A site that mixes aromatic rings, charged side chains and exposed loop backbone poses a chemical problem: a binder has to cover the nonpolar surface without leaving the neighboring polar groups cut off from water and short of partners. The site considered here lay on bacteriophage lambda head decoration protein D, from Actinomycetes, and the binder was a nanobody, numbered sequentially along its chain. All structures and effects came from computation, and none was measured in an experiment.

Target sequence: MSDYQVLTTTTTVTDDRTWLASLDGVHEAQTITVDTSKLTAGTHYTAGTQNQPRHIIKSGIPLGKITASGLYVPYNAAASDGSQILAGFLVAETAFTPGSAKTAGALLWRGEVQAAKLPVTFAPPAAANTTAFIHYR

Starting nanobody: EVQLVESGGGLVQAGGSLRLSCAASGFTFRDEAMGWYRQAPGKQRVVVASISSDGSTNYANSVKGRFTISRDNAKNTVYLQMNSLKPEDTAVYYCARAGTYYDDGKGSWGQGTQVTVSS

A model of the two together, with the target as the first chain:
Amino acid sequence: MSDYQVLTTTTTVTDDRTWLASLDGVHEAQTITVDTSKLTAGTHYTAGTQNQPRHIIKSGIPLGKITASGLYVPYNAAASDGSQILAGFLVAETAFTPGSAKTAGALLWRGEVQAAKLPVTFAPPAAANTTAFIHYR
Amino acid sequence: EVQLVESGGGLVQAGGSLRLSCAASGFTFRDEAMGWYRQAPGKQRVVVASISSDGSTNYANSVKGRFTISRDNAKNTVYLQMNSLKPEDTAVYYCARAGTYYDDGKGSWGQGTQVTVSS
């Protein structure tokens, strides 16, 4: 079940979602489980501190689904484990406890995305390499 | 050449049911996620249901619990069972592959099938 409280962005956490071109699909996001062991500090999440000990995954991280486990990891076009197929984007900043193997998240499976504003370098995939219904702007 | 042929639309009273079909050709159907879009007059096409190659489904909130998407890979066909229809469901319905769509106005769209729900 997704944690909608992350979607409201508190005054202490900035959720910069300029990569969303509209709110279409945001409230229909699919609940998923992210394999946090496959995330890289700085690239995918901001590491926690003593005052804010949880790691914060950036909104807009492109995700693919590992066929064997059903867990979601960063999209990687060069992979062969299922993560080479774009499943969607992480809708909102998502906190997880350091050392946890996984966390719940919300997947944007349809919507409108500004690829140039995503938090990582991303090229929209060909139709055969995605299950998402994304319009890029 | 990709071809998508929608059928099964019609005029139905509110509360009624329809089953839409989409015959697909020109690509490896079983490998592709498929979806149903709808477009009301003067509005954008929006996806209301999707089904992945492994059978996993997603629905727009407006149709969840009322519509069921399914596929038959042997027939290269995707279906949409629409129950408890409402006047707000009135639209032309299109099937489509998952993928990247740009704002250039043309994708691999079929002619669609008109669904009209009278109150």
């Amino acid at each position: 079940m997704s944690d909608y409280q992350v979607l409201t962005t508190t005054t202490t956490v900035t959720d910069d979602r300029t990569w969303l071109a509209s709110l279409d699909g945001v409230h229909e996001a699919q609940t998923i489980t992210v394999d946090t062991s496959k995330l890289t500090a700085g690239t995918h999440y901001t590491a926690g501190t003593q005052n804010q000990p949880r790691h914060i995954i950036k909104s807009g991280i492109p995700l693919g689904k590992i066929t064997a486990s059903g867990l979601y990891v960063p999209y990687n076009a060069a992979a062969s484990d299922g993560s080479q197929i774009l499943a969607g984007f992480l809708v909102a900043e998502t906190a997880f406890t350091p050392g946890s193997a996984k966390t719940a998240g919300a997947l944007l499976w349809r919507g409108e995305v500004q690829a140039a504003k995503l938090p990582v370098t991303f090229a929209p995939p060909a139709a055969a390499n995605t299950t998402a219904f994304i319009h890029y702007r | 050449e990709v071809q998508l042929v929608e059928s099964g639309g019609g005029l139905v009273q509110a509360g009624g049911s329809l089953r839409l079909s989409c015959a697909a050709s020109g690509f490896t159907f079983r490998d592709e996620a498929m979806g149903w879009y709808r477009q009301a007059p003067g509005k954008q096409r929006v996806v209301v249901a999707s089904i992945s190659s492994d059978g996993s489904t997603n629905y727009a909130n407006s149709v969840k619990g009322r519509f069921t998407i399914s596929r038959d890979n042997a027939k290269n066909t995707v279906y949409l069972q629409m129950n408890s229809l409402k006047p707000e469901d009135t639209a032309v319905y299109y099937c489509a592959r998952a993928g990247t769509y740009y704002d250039d106005g043309k994708g691999s769209w079929g002619q669609g099938t008109q669904v009209t729900v009278s109150s």

In the starting model, the nanobody's Y37, V47, S50 and A98 gathered around target F133, with S50 also reaching target W109. CDR1 and CDR3 met the target loop containing A128, T130, T131 and A132, and CDR3 continued toward target H135 and R137. Each candidate added one mutation to the working design, meaning the best design so far, and was judged against it.

## Candidate 1: E32D

The predicted effect of E32D was neutral, and the working design stayed as it was. In CDR1, glutamate had rested against target A128, whereas the shorter aspartate only grazed A127 and A128. With the charge preserved, that small patch of packing appeared to matter little.

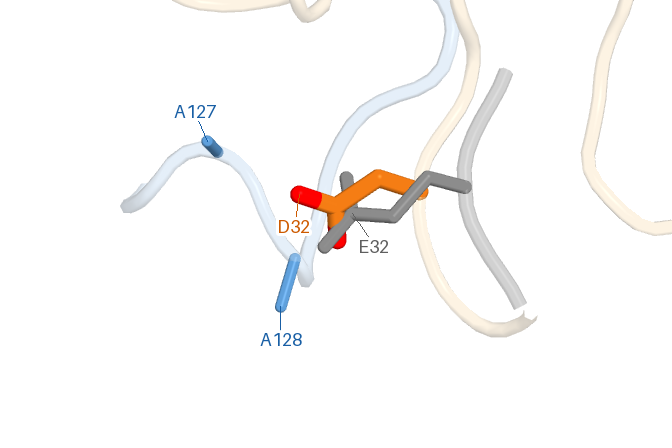
E32D beside target A127 and A128, with the old side chain in gray, the new one in orange and target residues in blue. These views use one predicted model apiece and draw its polar contacts as dashes; the discussion ignores those that don't recur across predictions.

## Candidate 2: G35R

G35R had a strongly negative predicted effect. The CDR1 glycine had lain at the edge of target F133, and with arginine there the nanobody could not be placed reliably. Glycine has no side chain, so a long, charged replacement probably demanded room that was unavailable beside the ring.

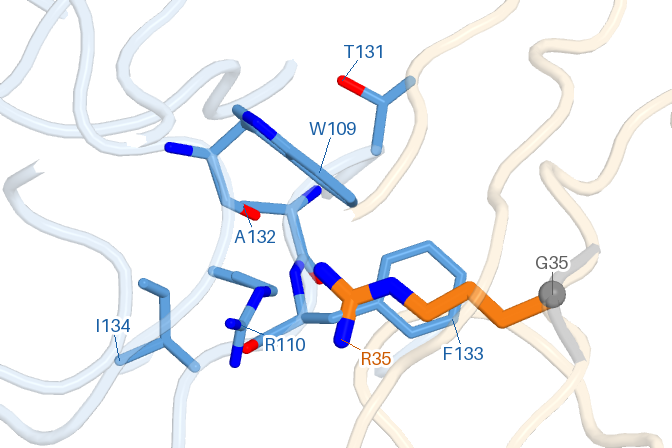
G35R laid onto the earlier pose, near target W109, R110 and T131 through I134.

## Candidate 3: A98Q

For A98Q, in CDR3, the predicted effect was large and negative. Alanine had nestled against target T130, T131 and F133, while the glutamine variant gave no dependable binding geometry. A space suited to a methyl group may have been unable to take a longer, polar side chain.

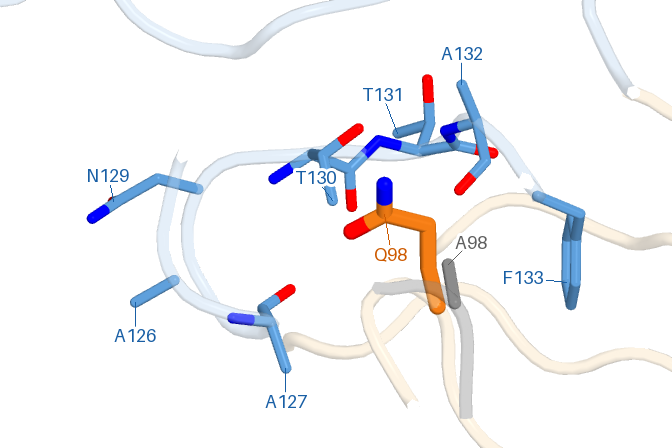
A98Q superimposed on the earlier pose, with target A126, A127 and N129 through F133.

## Candidate 4: A33L

The CDR1 mutation A33L was strongly negative in the prediction. Alanine had sat against target T131, and leucine left the complex without a trustworthy arrangement. Both residues are nonpolar, which pointed to leucine's bulk as the likely difficulty.

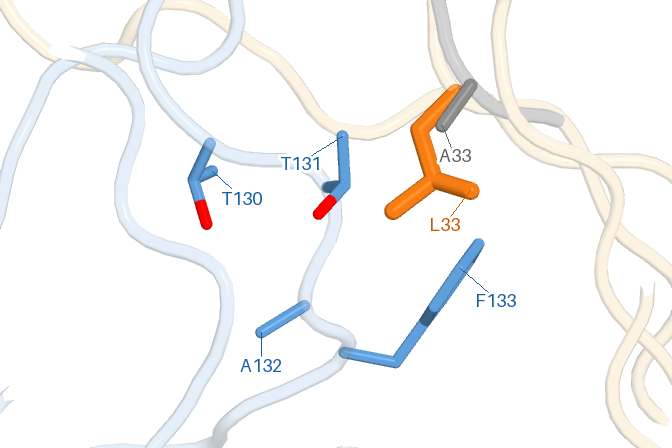
A33L laid onto the earlier pose, beside target T130 through F133.

## Candidate 5: A98N

A large negative effect was predicted for A98N. Alanine's fit against target T130, T131 and F133 gave way to an uncertain placement of the whole binder. Asparagine is shorter than glutamine, but it was presumably still too large or too polar for this spot.

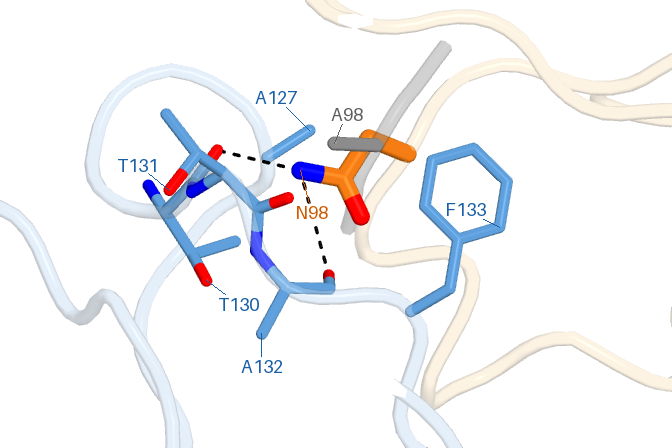
A98N with target A127 and T130 through F133.

## Candidate 6: S50N

With S50N, the predicted effect was strongly negative. This CDR2 serine had touched the rings of both target W109 and F133, and no reliable complex emerged with asparagine. The exchange kept the position polar, so the amide's extra size or different hydrogen-bonding needs may have been responsible.

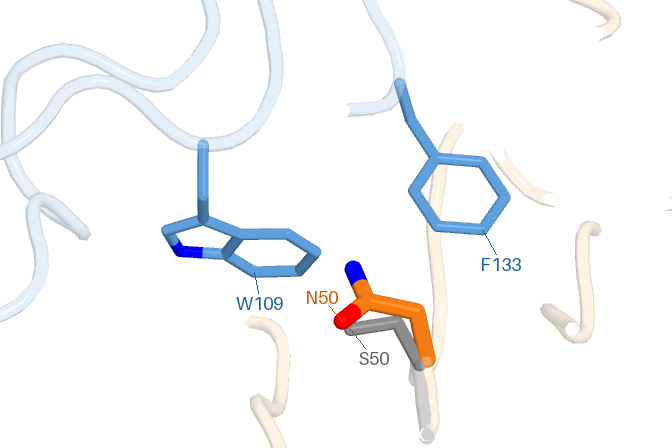
S50N superimposed on the earlier pose, next to target W109 and F133.

## Candidate 7: Y101L

Y101L made no appreciable predicted difference and was not kept. The CDR3 tyrosine had leaned on target H135, while leucine merely brushed F133 and H135. An aromatic ring at this position therefore seemed dispensable, even though it made a visible contact.

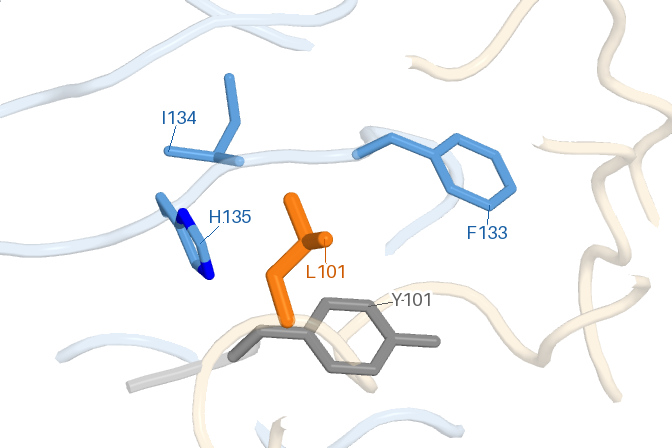
Y101L near target F133, I134 and H135.

## Candidate 8: Y101S

The predicted effect of Y101S was positive, and this candidate became the working design. Serine retained only a glancing contact with target H135, where tyrosine had packed, so the contacts did not explain the gain. Since leucine had been neutral, one possibility was that a small, polar residue suited this part of CDR3 better than either bulky one.

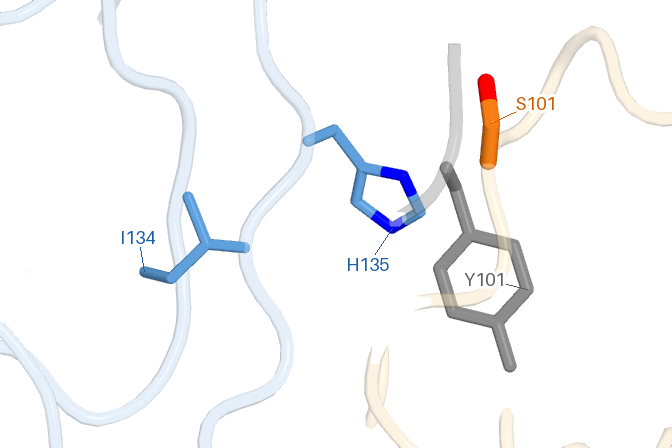
Y101S near target I134 and H135.

## Candidate 9: Y102Q

Made on the design now carrying S101, Y102Q had a large negative predicted effect. Y102 in CDR3 had lain against target H135 and hydrogen-bonded to it through its own backbone. Glutamine offered the same backbone groups yet yielded no credible pose, suggesting that the ring helped hold this segment against the target.

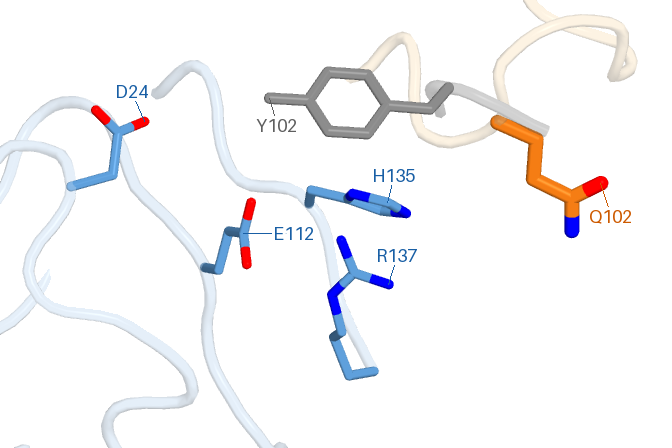
Y102Q with target D24, E112, H135 and R137.

## Candidate 10: A98V

A98V came out strongly negative in the prediction. Where alanine had fitted against target T130, T131 and F133, valine left the binding mode unresolved. Valine is nonpolar, so polarity alone could not account for the results at this position. Size was the simplest explanation shared by glutamine, asparagine and valine.

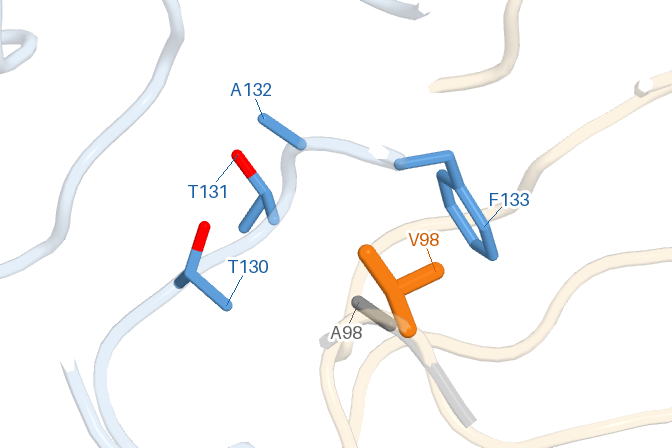
A98V laid onto the earlier pose, beside target T130 through F133.

## Candidate 11: S52A

The prediction for S52A was essentially neutral, so serine stayed. This CDR2 residue had only skimmed target T131, and alanine made no lasting contact with the target. The serine hydroxyl apparently contributed little.

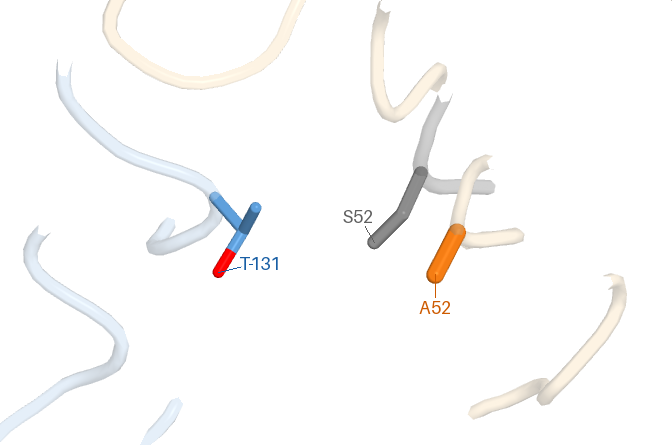
S52A beside target T131.

## Candidate 12: D54S

D54S produced a strongly negative predicted effect. The CDR2 aspartate had no persistent target contact in the working design, yet the serine variant could not be positioned with confidence. Direct contacts did not explain this, although the lost negative charge might have mattered at longer range.

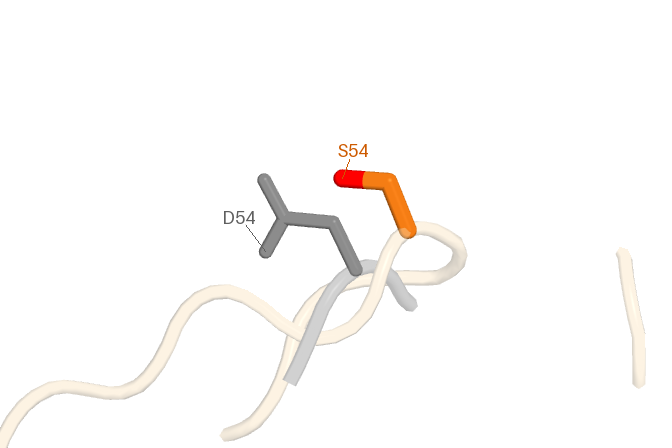
D54S, with no target residue close enough to be drawn.

## Candidate 13: S52Q

For S52Q the predicted effect was large and positive, and the mutation joined Y101S in the working design. Serine had scarcely reached target T131, whereas glutamine packed against it and hydrogen-bonded to its backbone. The longer side chain plausibly carried an amide to a partner that serine and alanine could not engage. Elsewhere, framework Q44 gained a hydrogen bond to target R137, while binder E32 and V47 lost their packing against target A128 and W109, respectively.

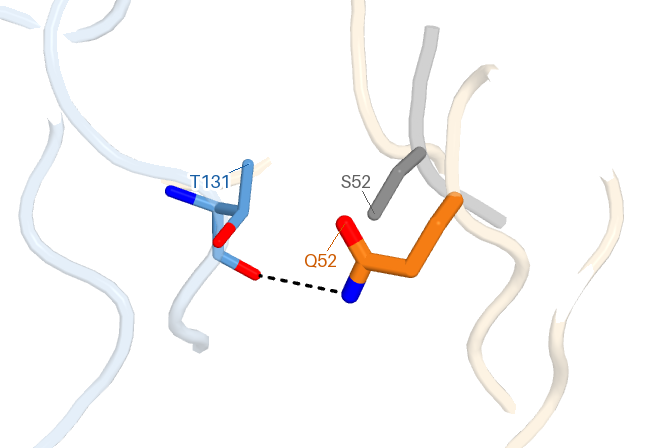
S52Q beside target T131.

## Candidate 14: S50E

S50E had a negative predicted effect. Serine had contacted target W109 and F133; glutamate kept F133, gave up W109, and both packed against target R110 and formed a salt bridge with it. The nanobody also adopted a different pose. The new charge pair apparently did not repay the disturbance to the original fit.

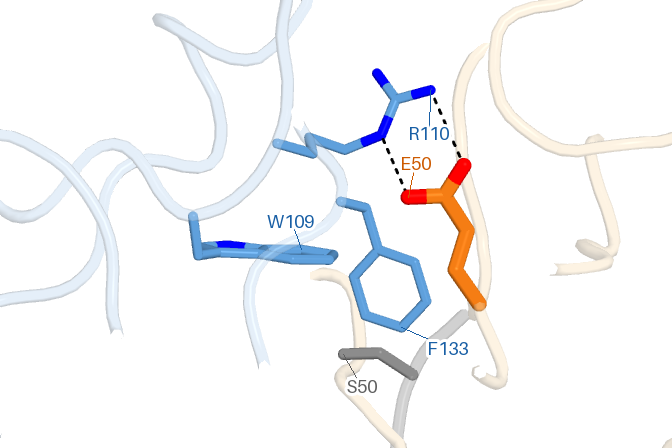
S50E with target W109, R110 and F133.

## Candidate 15: G99L

A strongly negative effect was predicted for G99L. The CDR3 glycine had made a backbone-to-backbone hydrogen bond with target A132, which leucine exchanged for packing against target H135. Binder E32 and Y102 picked up contacts with target A128 and Y136, respectively. However, the hydrogen bonds from Q44 to target R137 and from Q52 to target T131 disappeared, as did A98's packing against T131. Adding a side chain probably prevented the close approach of the backbones and shifted the interface.

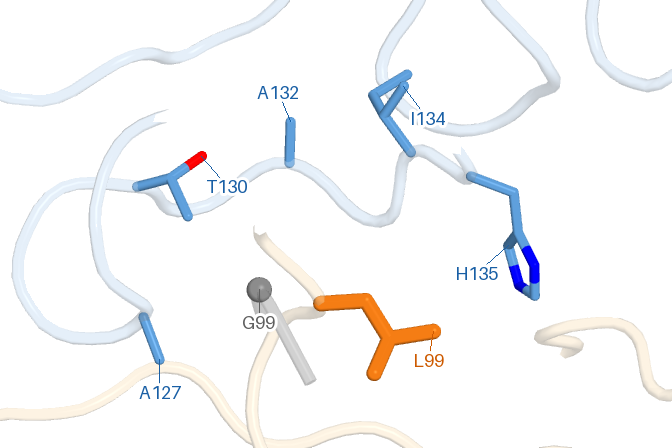
G99L with target A127, T130, A132, I134 and H135.

## Candidate 16: Q52N

The predicted effect of Q52N was large and negative. Asparagine still lay against target T131 but lacked glutamine's hydrogen bond to its backbone. Binder N58 also lost its hydrogen bond to target Q30, while E32 regained contact with target A128. Because asparagine carries the same amide on a chain one methylene shorter, the comparison suggested that reach was decisive.

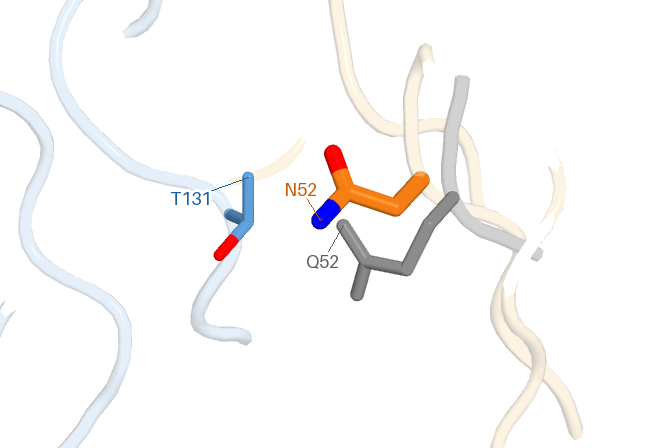
Q52N beside target T131.

## Candidate 17: G99M

G99M proved strongly negative in the prediction. Methionine settled against target I134, and glycine's backbone hydrogen bond with target A132 was lost. Binder E32 gained packing against target A128, and T100 against target A126 and A127, but Q44 and Q52 again lost their hydrogen bonds. Flexible methionine thus behaved much like branched leucine, supporting the idea that added packing could not replace the backbone pairing.

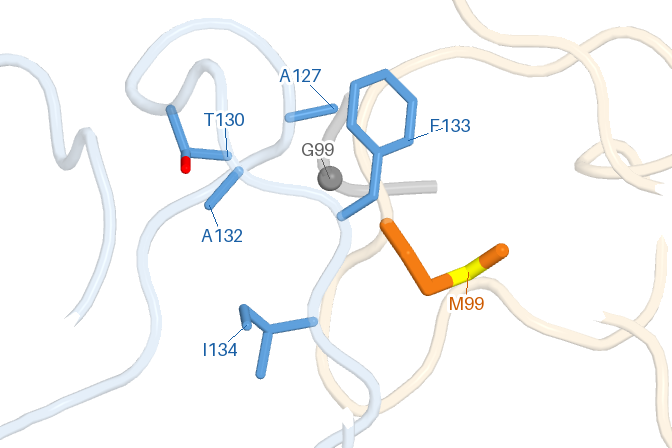
G99M with target A127, T130 and A132 through I134.

## Candidate 18: G35S

With G35S, the prediction showed a large negative effect. Glycine had made only faint contact with target F133, yet serine left no convincing model of the complex. That a small side chain was rejected along with arginine implied a need for glycine itself, either for the space it left or for the backbone shapes it allowed.

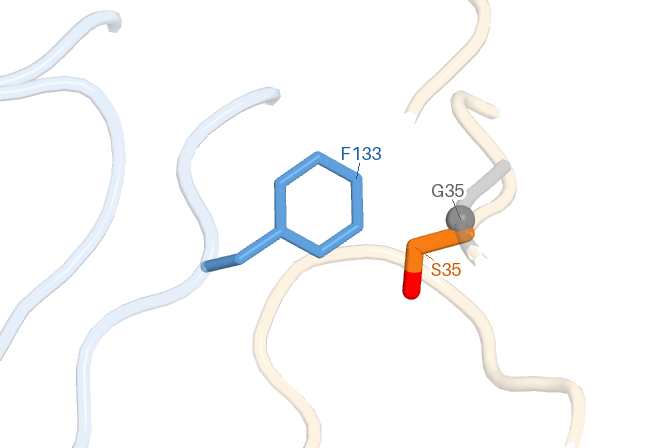
G35S beside target F133.

## The final design and what the target wanted

The best design overall was candidate 13, which carried S52Q/Y101S. Relative to the start, the predicted effect was strongly positive, and the interface was modelled with confidence.

Final nanobody: EVQLVESGGGLVQAGGSLRLSCAASGFTFRDEAMGWYRQAPGKQRVVVASIQSDGSTNYANSVKGRFTISRDNAKNTVYLQMNSLKPEDTAVYYCARAGTSYDDGKGSWGQGTQVTVSS

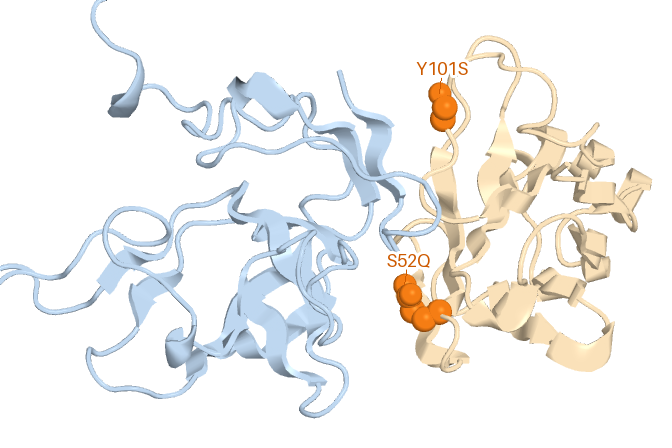
The whole final complex, with the target in pale blue, the binder in pale orange and the side chains of S52Q/Y101S as orange spheres.

The predictions favored a close fit around target F133, supplied by framework Y37 and V47 together with small residues at A33, S50 and A98. Glycine was preferred at binder position 35, near that ring, and at 99, where the backbone paired with target A132. Toward target H135, the preference was for an aromatic tyrosine at binder position 102 and a small, polar serine at 101.

Polar contacts surrounded this core. The best supported came from binder position 52, where the models favored an amide with glutamine's reach to the backbone of target T131. Aspartate was preferred to serine at 54, and in the final model it formed a salt bridge with target K65. Binder Q44, N58 and the backbone of N61 hydrogen-bonded to target R137, Q30 and E28, respectively, although these positions, like 37 and 47, were never varied.

The changes to avoid, according to the predictions, were larger side chains at binder positions 33, 35, 50, 98 and 99, a shorter one at 52, and loss of the acid at 54 or the ring at 102. The favored binder stayed small where the two surfaces already met and extended a polar side chain where target backbone lay within reach.